Substitutions in a nanobody against a pentapeptide repeat protein

The target was a pentapeptide repeat-containing protein from Burkholderiales: MSSQLIILAHDMWRKGAGGAPAGLVGQADSFAYAGLDLDLAQFAGSAFAGTSFAATSFKQAGWSACQFTGCNFTQCDFSGISVTGCTFVNCSFSESQFNAARLSGSTFTGCTWTGLSFDGGSWSQVDVLDCRGHRVTASNLRGQQVNFTGSHFEELEFSNAVINS

The starting binder was a nanobody, numbered sequentially along its chain: QVQLQESGGGLVQPGGSLRLSCAASGRTDNTLYMSWFRQAPGKEREFVATAVVLFGYTFYADSVQGRFTVSRDNAKNTVYLQMNSLKPEDTAVYYCAIFRIGSLGRGADYWGQGTQVTVSS

Predicted starting complex, target first:
């Protein structure tokens, strides 16, 4: 079963159009998706190259040991997502929210962050390397072992954040 | 606004075949899924089959897998349900439904009026 079929089946399941909940394991994907409900979706050990998600919900989804290269995420809702052991290389995130997201053991390299919020997040062992950002906000963000080497952000607004204490 | 018109229902003997059609009119350019559901007397409406518009995939309920085939004619904005090896348990009103791109709730955005399929000896 292809990655595309698995992802669409999850959306169908969430919307009552048949389908089945997705467990994407060890897959490769390079497709463009829009307007999907991928809440609770589990992506494990998978590689996404040039994949895009627009206007898509990932609330309380779980991503583990995945690699994203050249991917685009626009107008997505990542509220409550767990991201563990994932790498994001040259990815673009825009007009999206990561409220209450849990990020651990994960790396963003050469990524662009535009119009993002990370309210109530928890970050552990997160590298944000050589990234560029504009309009990135966070309230009550908690982080340890967070590294921003080489990154440049304009209009960065963190309030009540406790990072690397 | 989308209007859906089903046709092709009727009376058929067990083991027989029918082909249902659902013609869509109005603003159909934002359609993600075109689906078939059915409702037997005294039962809740249940999923039968879905055609994914943009990617050409099809999905079926377990009870009809291998017997029913959903297909589309893009030029006519029409979805079909070919029903083979029909059983009395397939007796129901069959509904066509459309799910729009970007719709994030359960249930379809548009429904047809339904067409009766009766499988009886």

The site comprised a target helix running from Gln4 to Lys15, the glycine- and alanine-rich loop after it, and a patch from Ala34 to Asp37. The binder's Tyr33, Phe55, Tyr57 and Phe59 lay along the helix, Phe47 and Thr50 met the loop, and CDR3 reached target Lys15 and the patch. All structures and outcomes here were computed, and none was measured. Each variant was built on and compared with the template, the best design up to that point.

F99R, in CDR3, gave a large predicted loss. Phe99 had rested against target Lys15 and Ala17, and with arginine the binder could not be placed reliably. A positive charge probably suited the neighbourhood of Lys15 poorly, whereas a ring could cover the lysine's hydrocarbon stem.

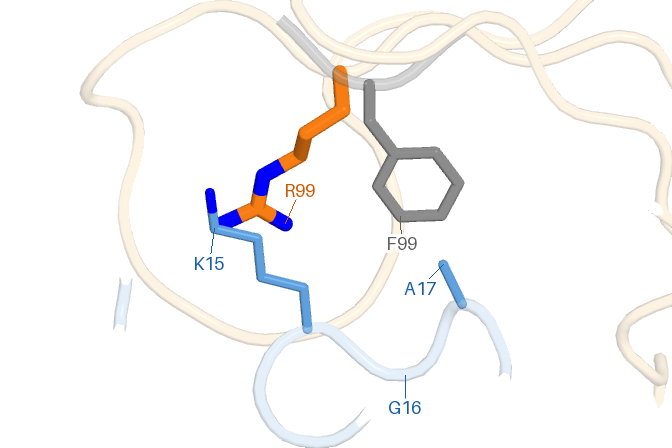
F99R beside target Lys15, Gly16 and Ala17, with the old side chain gray, the new one orange and target residues blue. Here and below, any dashes link polar atoms that lie close in one sampled model; a bond that most other predictions lack is treated as absent in the text.

With I101K, also in CDR3, computed binding went up. Isoleucine had grazed target Ala34, and lysine only brushed Ala34 and Gly35, but the neighbouring binder Gly102 gained a backbone-to-backbone hydrogen bond with Gly35. The benefit may therefore have come from how the loop settled. This variant became the template.

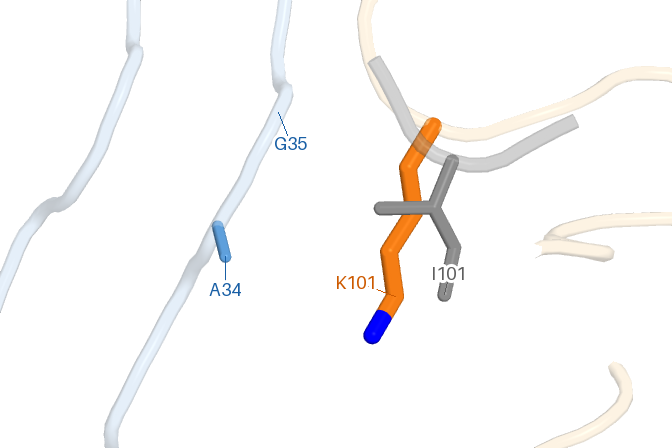
I101K near target Ala34 and Gly35.

L104P brought a predicted loss. The CDR3 leucine had leaned on target Asp37, while proline only skimmed Gly35, Leu36 and Ala55. Binder Arg106 also lost its hydrogen bond to the backbone of target Trp13. Proline restricts the backbone and may have bent the loop unfavorably.

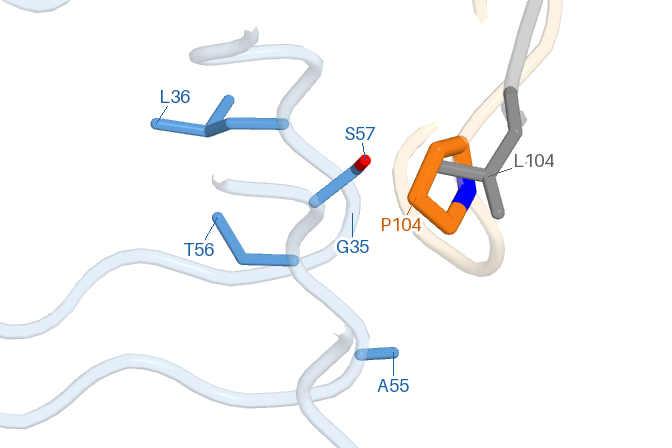
L104P near target Gly35, Leu36 and Ala55, with the old binder laid onto the new pose.

F55H+Y57H+K101L sent computed binding far down. In CDR2, His55 kept the packing against target Gln4 and Leu8 and added a hydrogen bond to Gln4. His57, however, retained only target Leu5, giving up tyrosine's hydrogen bonds to Ser2 and Gln4 and its packing against Gln4 and Leu8. Position 101 stayed peripheral, and binder Arg106 lost its bond to target Trp13. The smaller, more polar ring at 57 was a plausible cause, though it was not tested alone.

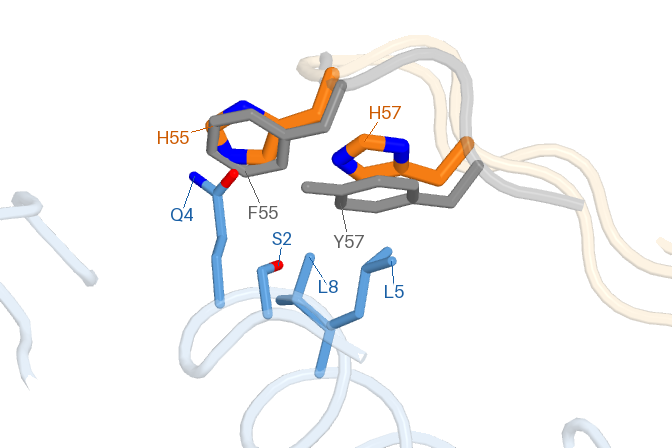
Y57H and F55H beside target Ser2, Gln4, Leu5 and Leu8.

A large predicted loss followed L32V+Y33H+S103N. In CDR1, Val32 lacked leucine's contact with target Leu36, and His33 kept a hydrogen bond to target Asp11 but lost the one to the Leu8 backbone. In CDR3, the backbone bonds from position 103 to target Lys15 and from Gly102 to target Gly35 disappeared. New packing elsewhere apparently did not compensate, and no single substitution could be blamed.

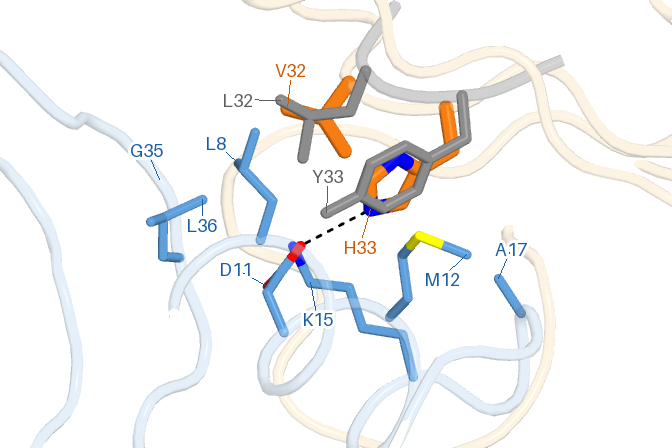
Y33H and L32V with target Leu8, Asp11, Met12, Lys15 and Leu36.

G102S lowered computed binding. Serine made only slight contact with target Gly35, where glycine had formed a backbone hydrogen bond, and the bond from binder Arg106 to target Trp13 went too. Glycine can adopt backbone angles that other residues resist, which this part of CDR3 may have needed.

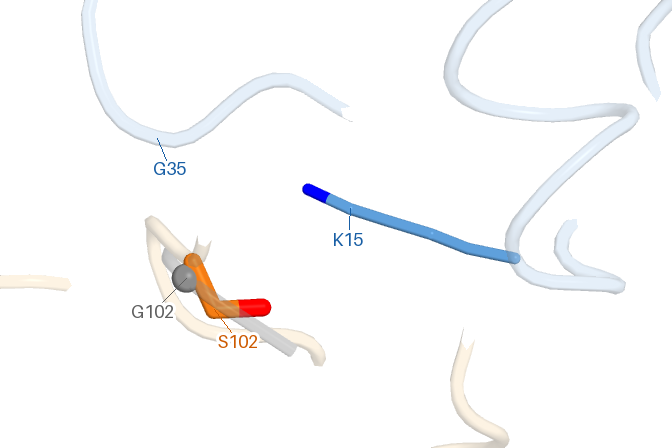
G102S near target Lys15 and Gly35.

For G105S+R106K+G107M, in CDR3, the predicted loss was large. Lys106 formed salt bridges with target Asp37 and Asp39 but sat near the like-charged Arg14, leaving arginine's contacts with Trp13 and Lys15 behind. Ser105 stayed marginal, Met107 lost the backbone bond to target Lys15, and binder Tyr57 let go of target Ser2 and Gln4. The new salt bridges seemed unable to offset such widespread disruption.

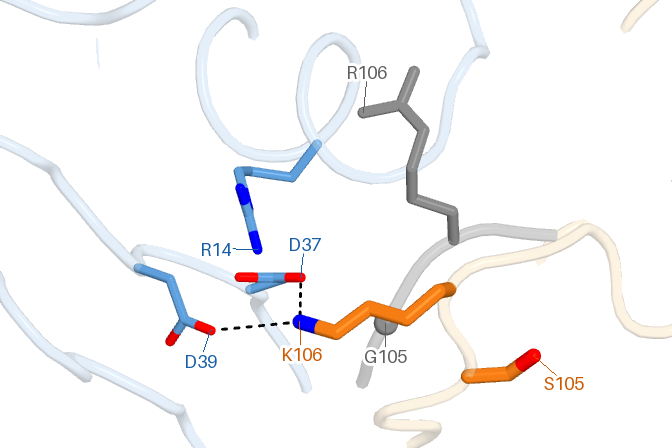
R106K and G105S near target Arg14, Asp37 and Asp39, with the old binder laid onto the new pose.

R100G+L104R+R106Q, in the same loop, produced a predicted gain. Arg100 had hardly reached target Lys15, whereas Gly100 hydrogen-bonded to it through its backbone. Arg104 found no stable partner in place of target Asp37, and Gln106 traded arginine's hold on target Trp13 and Lys15 for light contacts. The new backbone bond may have helped, but its share could not be separated. All three substitutions entered the template.

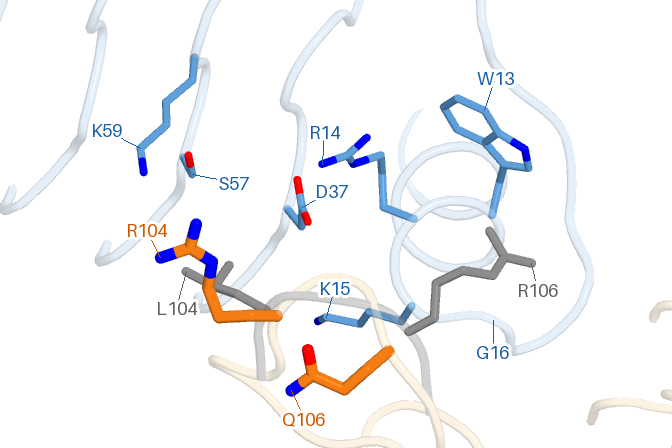
R106Q and L104R with target Trp13, Arg14, Lys15 and Asp37.

Computed binding fell steeply with Y33D+K101D+G105K. Tyr33 had hydrogen-bonded to target Asp11 and the Leu8 backbone while covering Met12; aspartate instead put a negative charge beside Asp11. Asp101 had no lasting contact, Lys105 only grazed target Asp37, and binder Gly100 and Gly102 lost their backbone bonds to the target. Both charge repulsion and a loosened CDR3 probably contributed.

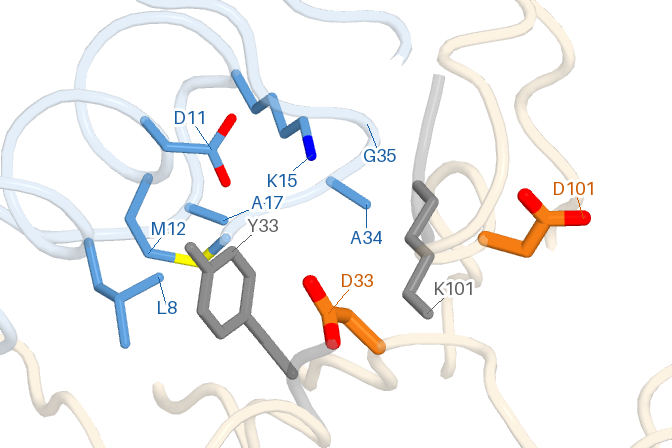
Y33D and K101D with target Leu8, Asp11, Met12, Ala34 and Gly35.

F59W, in CDR2, raised computed binding. Phenylalanine had contacted target Leu5, Ala9 and Met12. Tryptophan gave up Leu5, kept the other two and extended over Gly18, Gly19 and Ala20. Such small residues leave the backbone exposed, which likely suited a broad, flat ring. Trp59 was carried forward in the template.

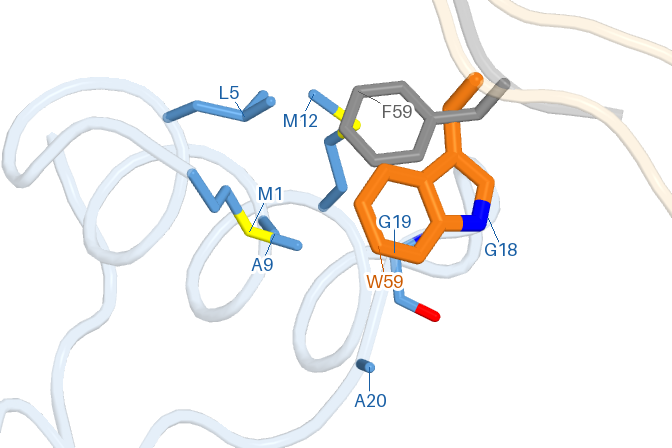
F59W beside target Leu5, Ala9, Met12, Gly18, Gly19 and Ala20.

R104A left computed binding essentially unchanged. In the current template Arg104 lay against target Asp37, which alanine scarcely touched, so that contact seemed to matter little. This also suggested that the earlier loss with proline arose from backbone shape. The template kept Arg104.

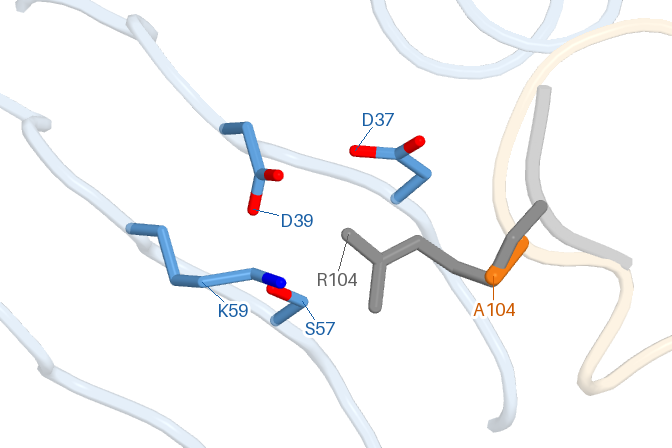
R104A near target Asp37, Asp39, Ser57 and Lys59.

Y33L led to a predicted loss. Leucine still met target Met12 but lost the packing against Asp11 and Ala17 and, having no hydroxyl, the hydrogen bonds to Asp11 and the Leu8 backbone. Binder Gly100 also lost its bond to target Lys15. Hydrophobic contact alone appeared insufficient at this CDR1 position.

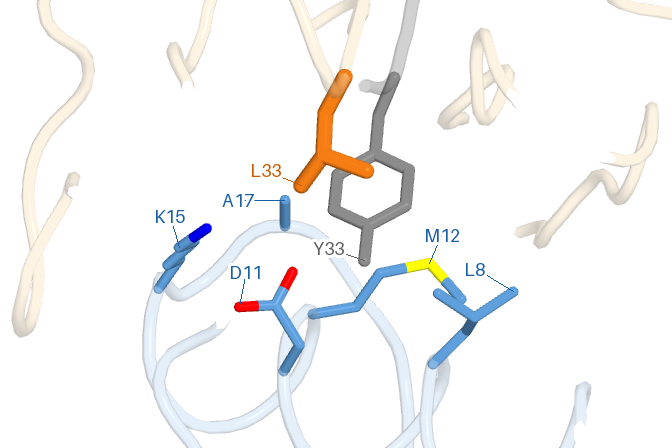
Y33L beside target Leu8, Asp11, Met12 and Ala17.

With Y57R+F99R+R104P, computed binding dropped sharply. No dependable complex emerged, so there were no new contacts to interpret. The variant removed the rings that had covered the start of the target helix and Lys15 to Ala17. Arginine at 99 and proline at 104 had each been unfavorable before, leaving the effect of Y57R unknown.

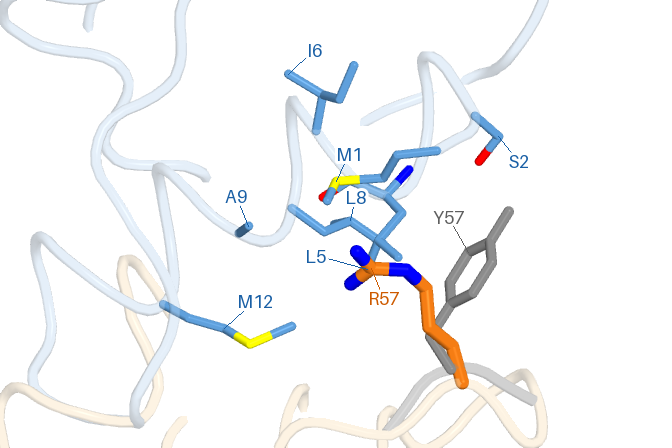
Y57R near target Ser2, Leu5 and Leu8, with the variant laid onto the earlier design's pose.

W59E caused a large predicted loss. Glutamate made a hydrogen bond to the backbone of target Gly19 but replaced none of tryptophan's packing. Nearby, binder Tyr57 lost its bonds to target Ser2 and Gln4 and its contact with Leu8. A charged group was probably a poor match for the nonpolar surface around target Ala9 and Met12.

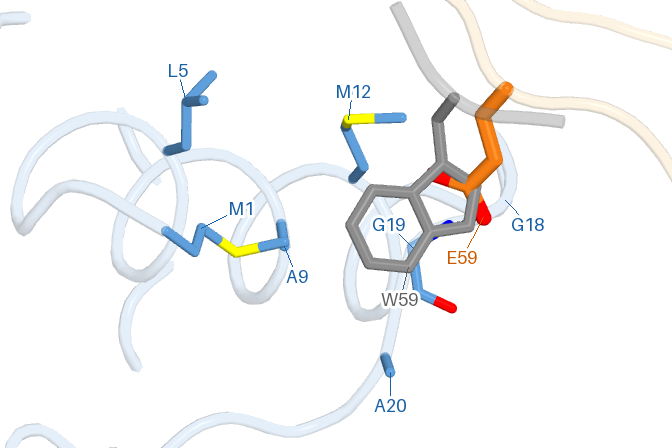
W59E beside target Ala9, Met12, Gly18, Gly19 and Ala20.

Y33L+W59S+F99Y took computed binding far down, and the binder's position became uncertain. The original rings had together covered much of the target helix and the following loop. Y33L had been unfavorable alone, and serine was presumably too small to stand in for tryptophan. Whether position 99 could accept tyrosine remained open.

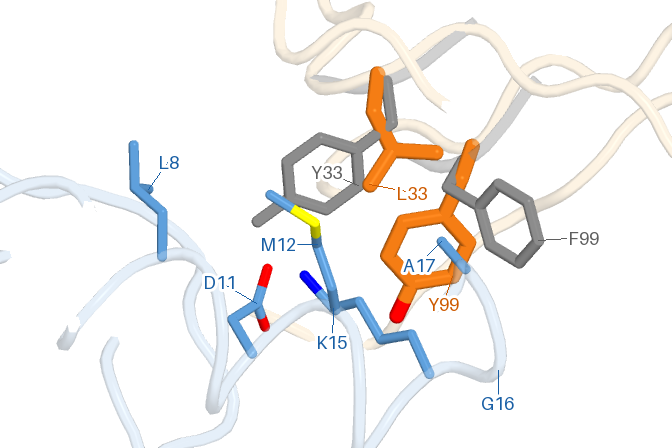
Y33L and F99Y near target Asp11, Met12, Lys15 and Ala17, with the variant laid onto the earlier design's pose.

T50S, in CDR2, made no appreciable difference to computed binding. Serine preserved the hydrogen bond to the backbone of target Ala17, while some CDR3 contacts with target Lys15 and Asp37 were reshuffled. Threonine's methyl group thus seemed dispensable. The template retained Thr50.

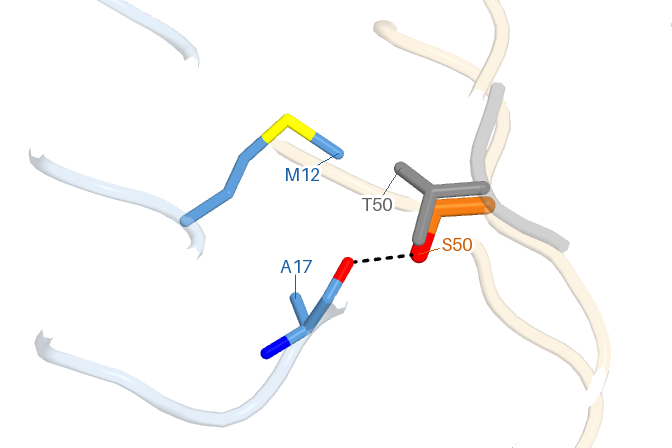
T50S beside target Met12 and Ala17.

The best design overall carried F59W+R100G+I101K+L104R+R106Q and showed a large predicted gain over the start, with a confidently modelled interface. Its sequence was: QVQLQESGGGLVQPGGSLRLSCAASGRTDNTLYMSWFRQAPGKEREFVATAVVLFGYTWYADSVQGRFTVSRDNAKNTVYLQMNSLKPEDTAVYYCAIFGKGSRGQGADYWGQGTQVTVSS

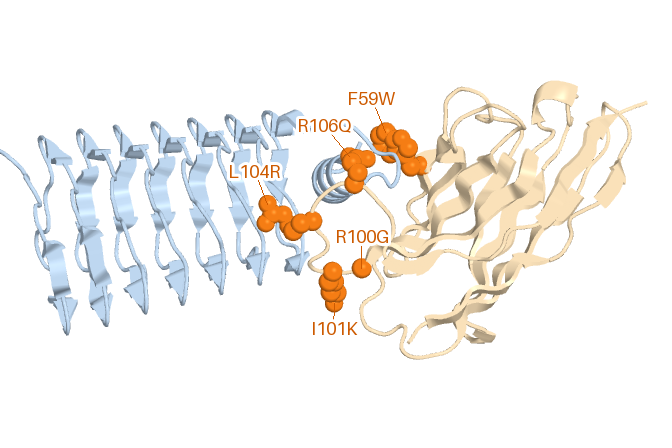
The whole final complex, with the target pale blue, the binder pale orange and side chains that differ from the start as orange spheres.

Against this target, the predictions favored an aromatic binder face spread over the helix and its adjoining loop. Tyrosine did best at 33, where it combined packing with hydrogen bonds to target Asp11 and the Leu8 backbone. Tryptophan did best at 59, spanning target Ala9, Met12 and Gly18 to Ala20. Binder Phe55 and Tyr57 covered the start of the helix, Phe99 covered target Lys15 to Ala17, and framework Phe47, never varied, lay on target Ala17 and Gly18. Either threonine or serine served at 50.

In CDR3, the favored designs held target Lys15 and Gly35 through backbone hydrogen bonds from glycines at 100, 102 and 107, although only Gly102 was tested alone. Lysine was preferred to isoleucine at 101, and 104 accepted arginine or alanine. The predictions argued against proline at 104, against shrinking the interface rings or replacing them with charged side chains, and against accepting a new salt bridge or hydrogen bond at the cost of broad aromatic packing.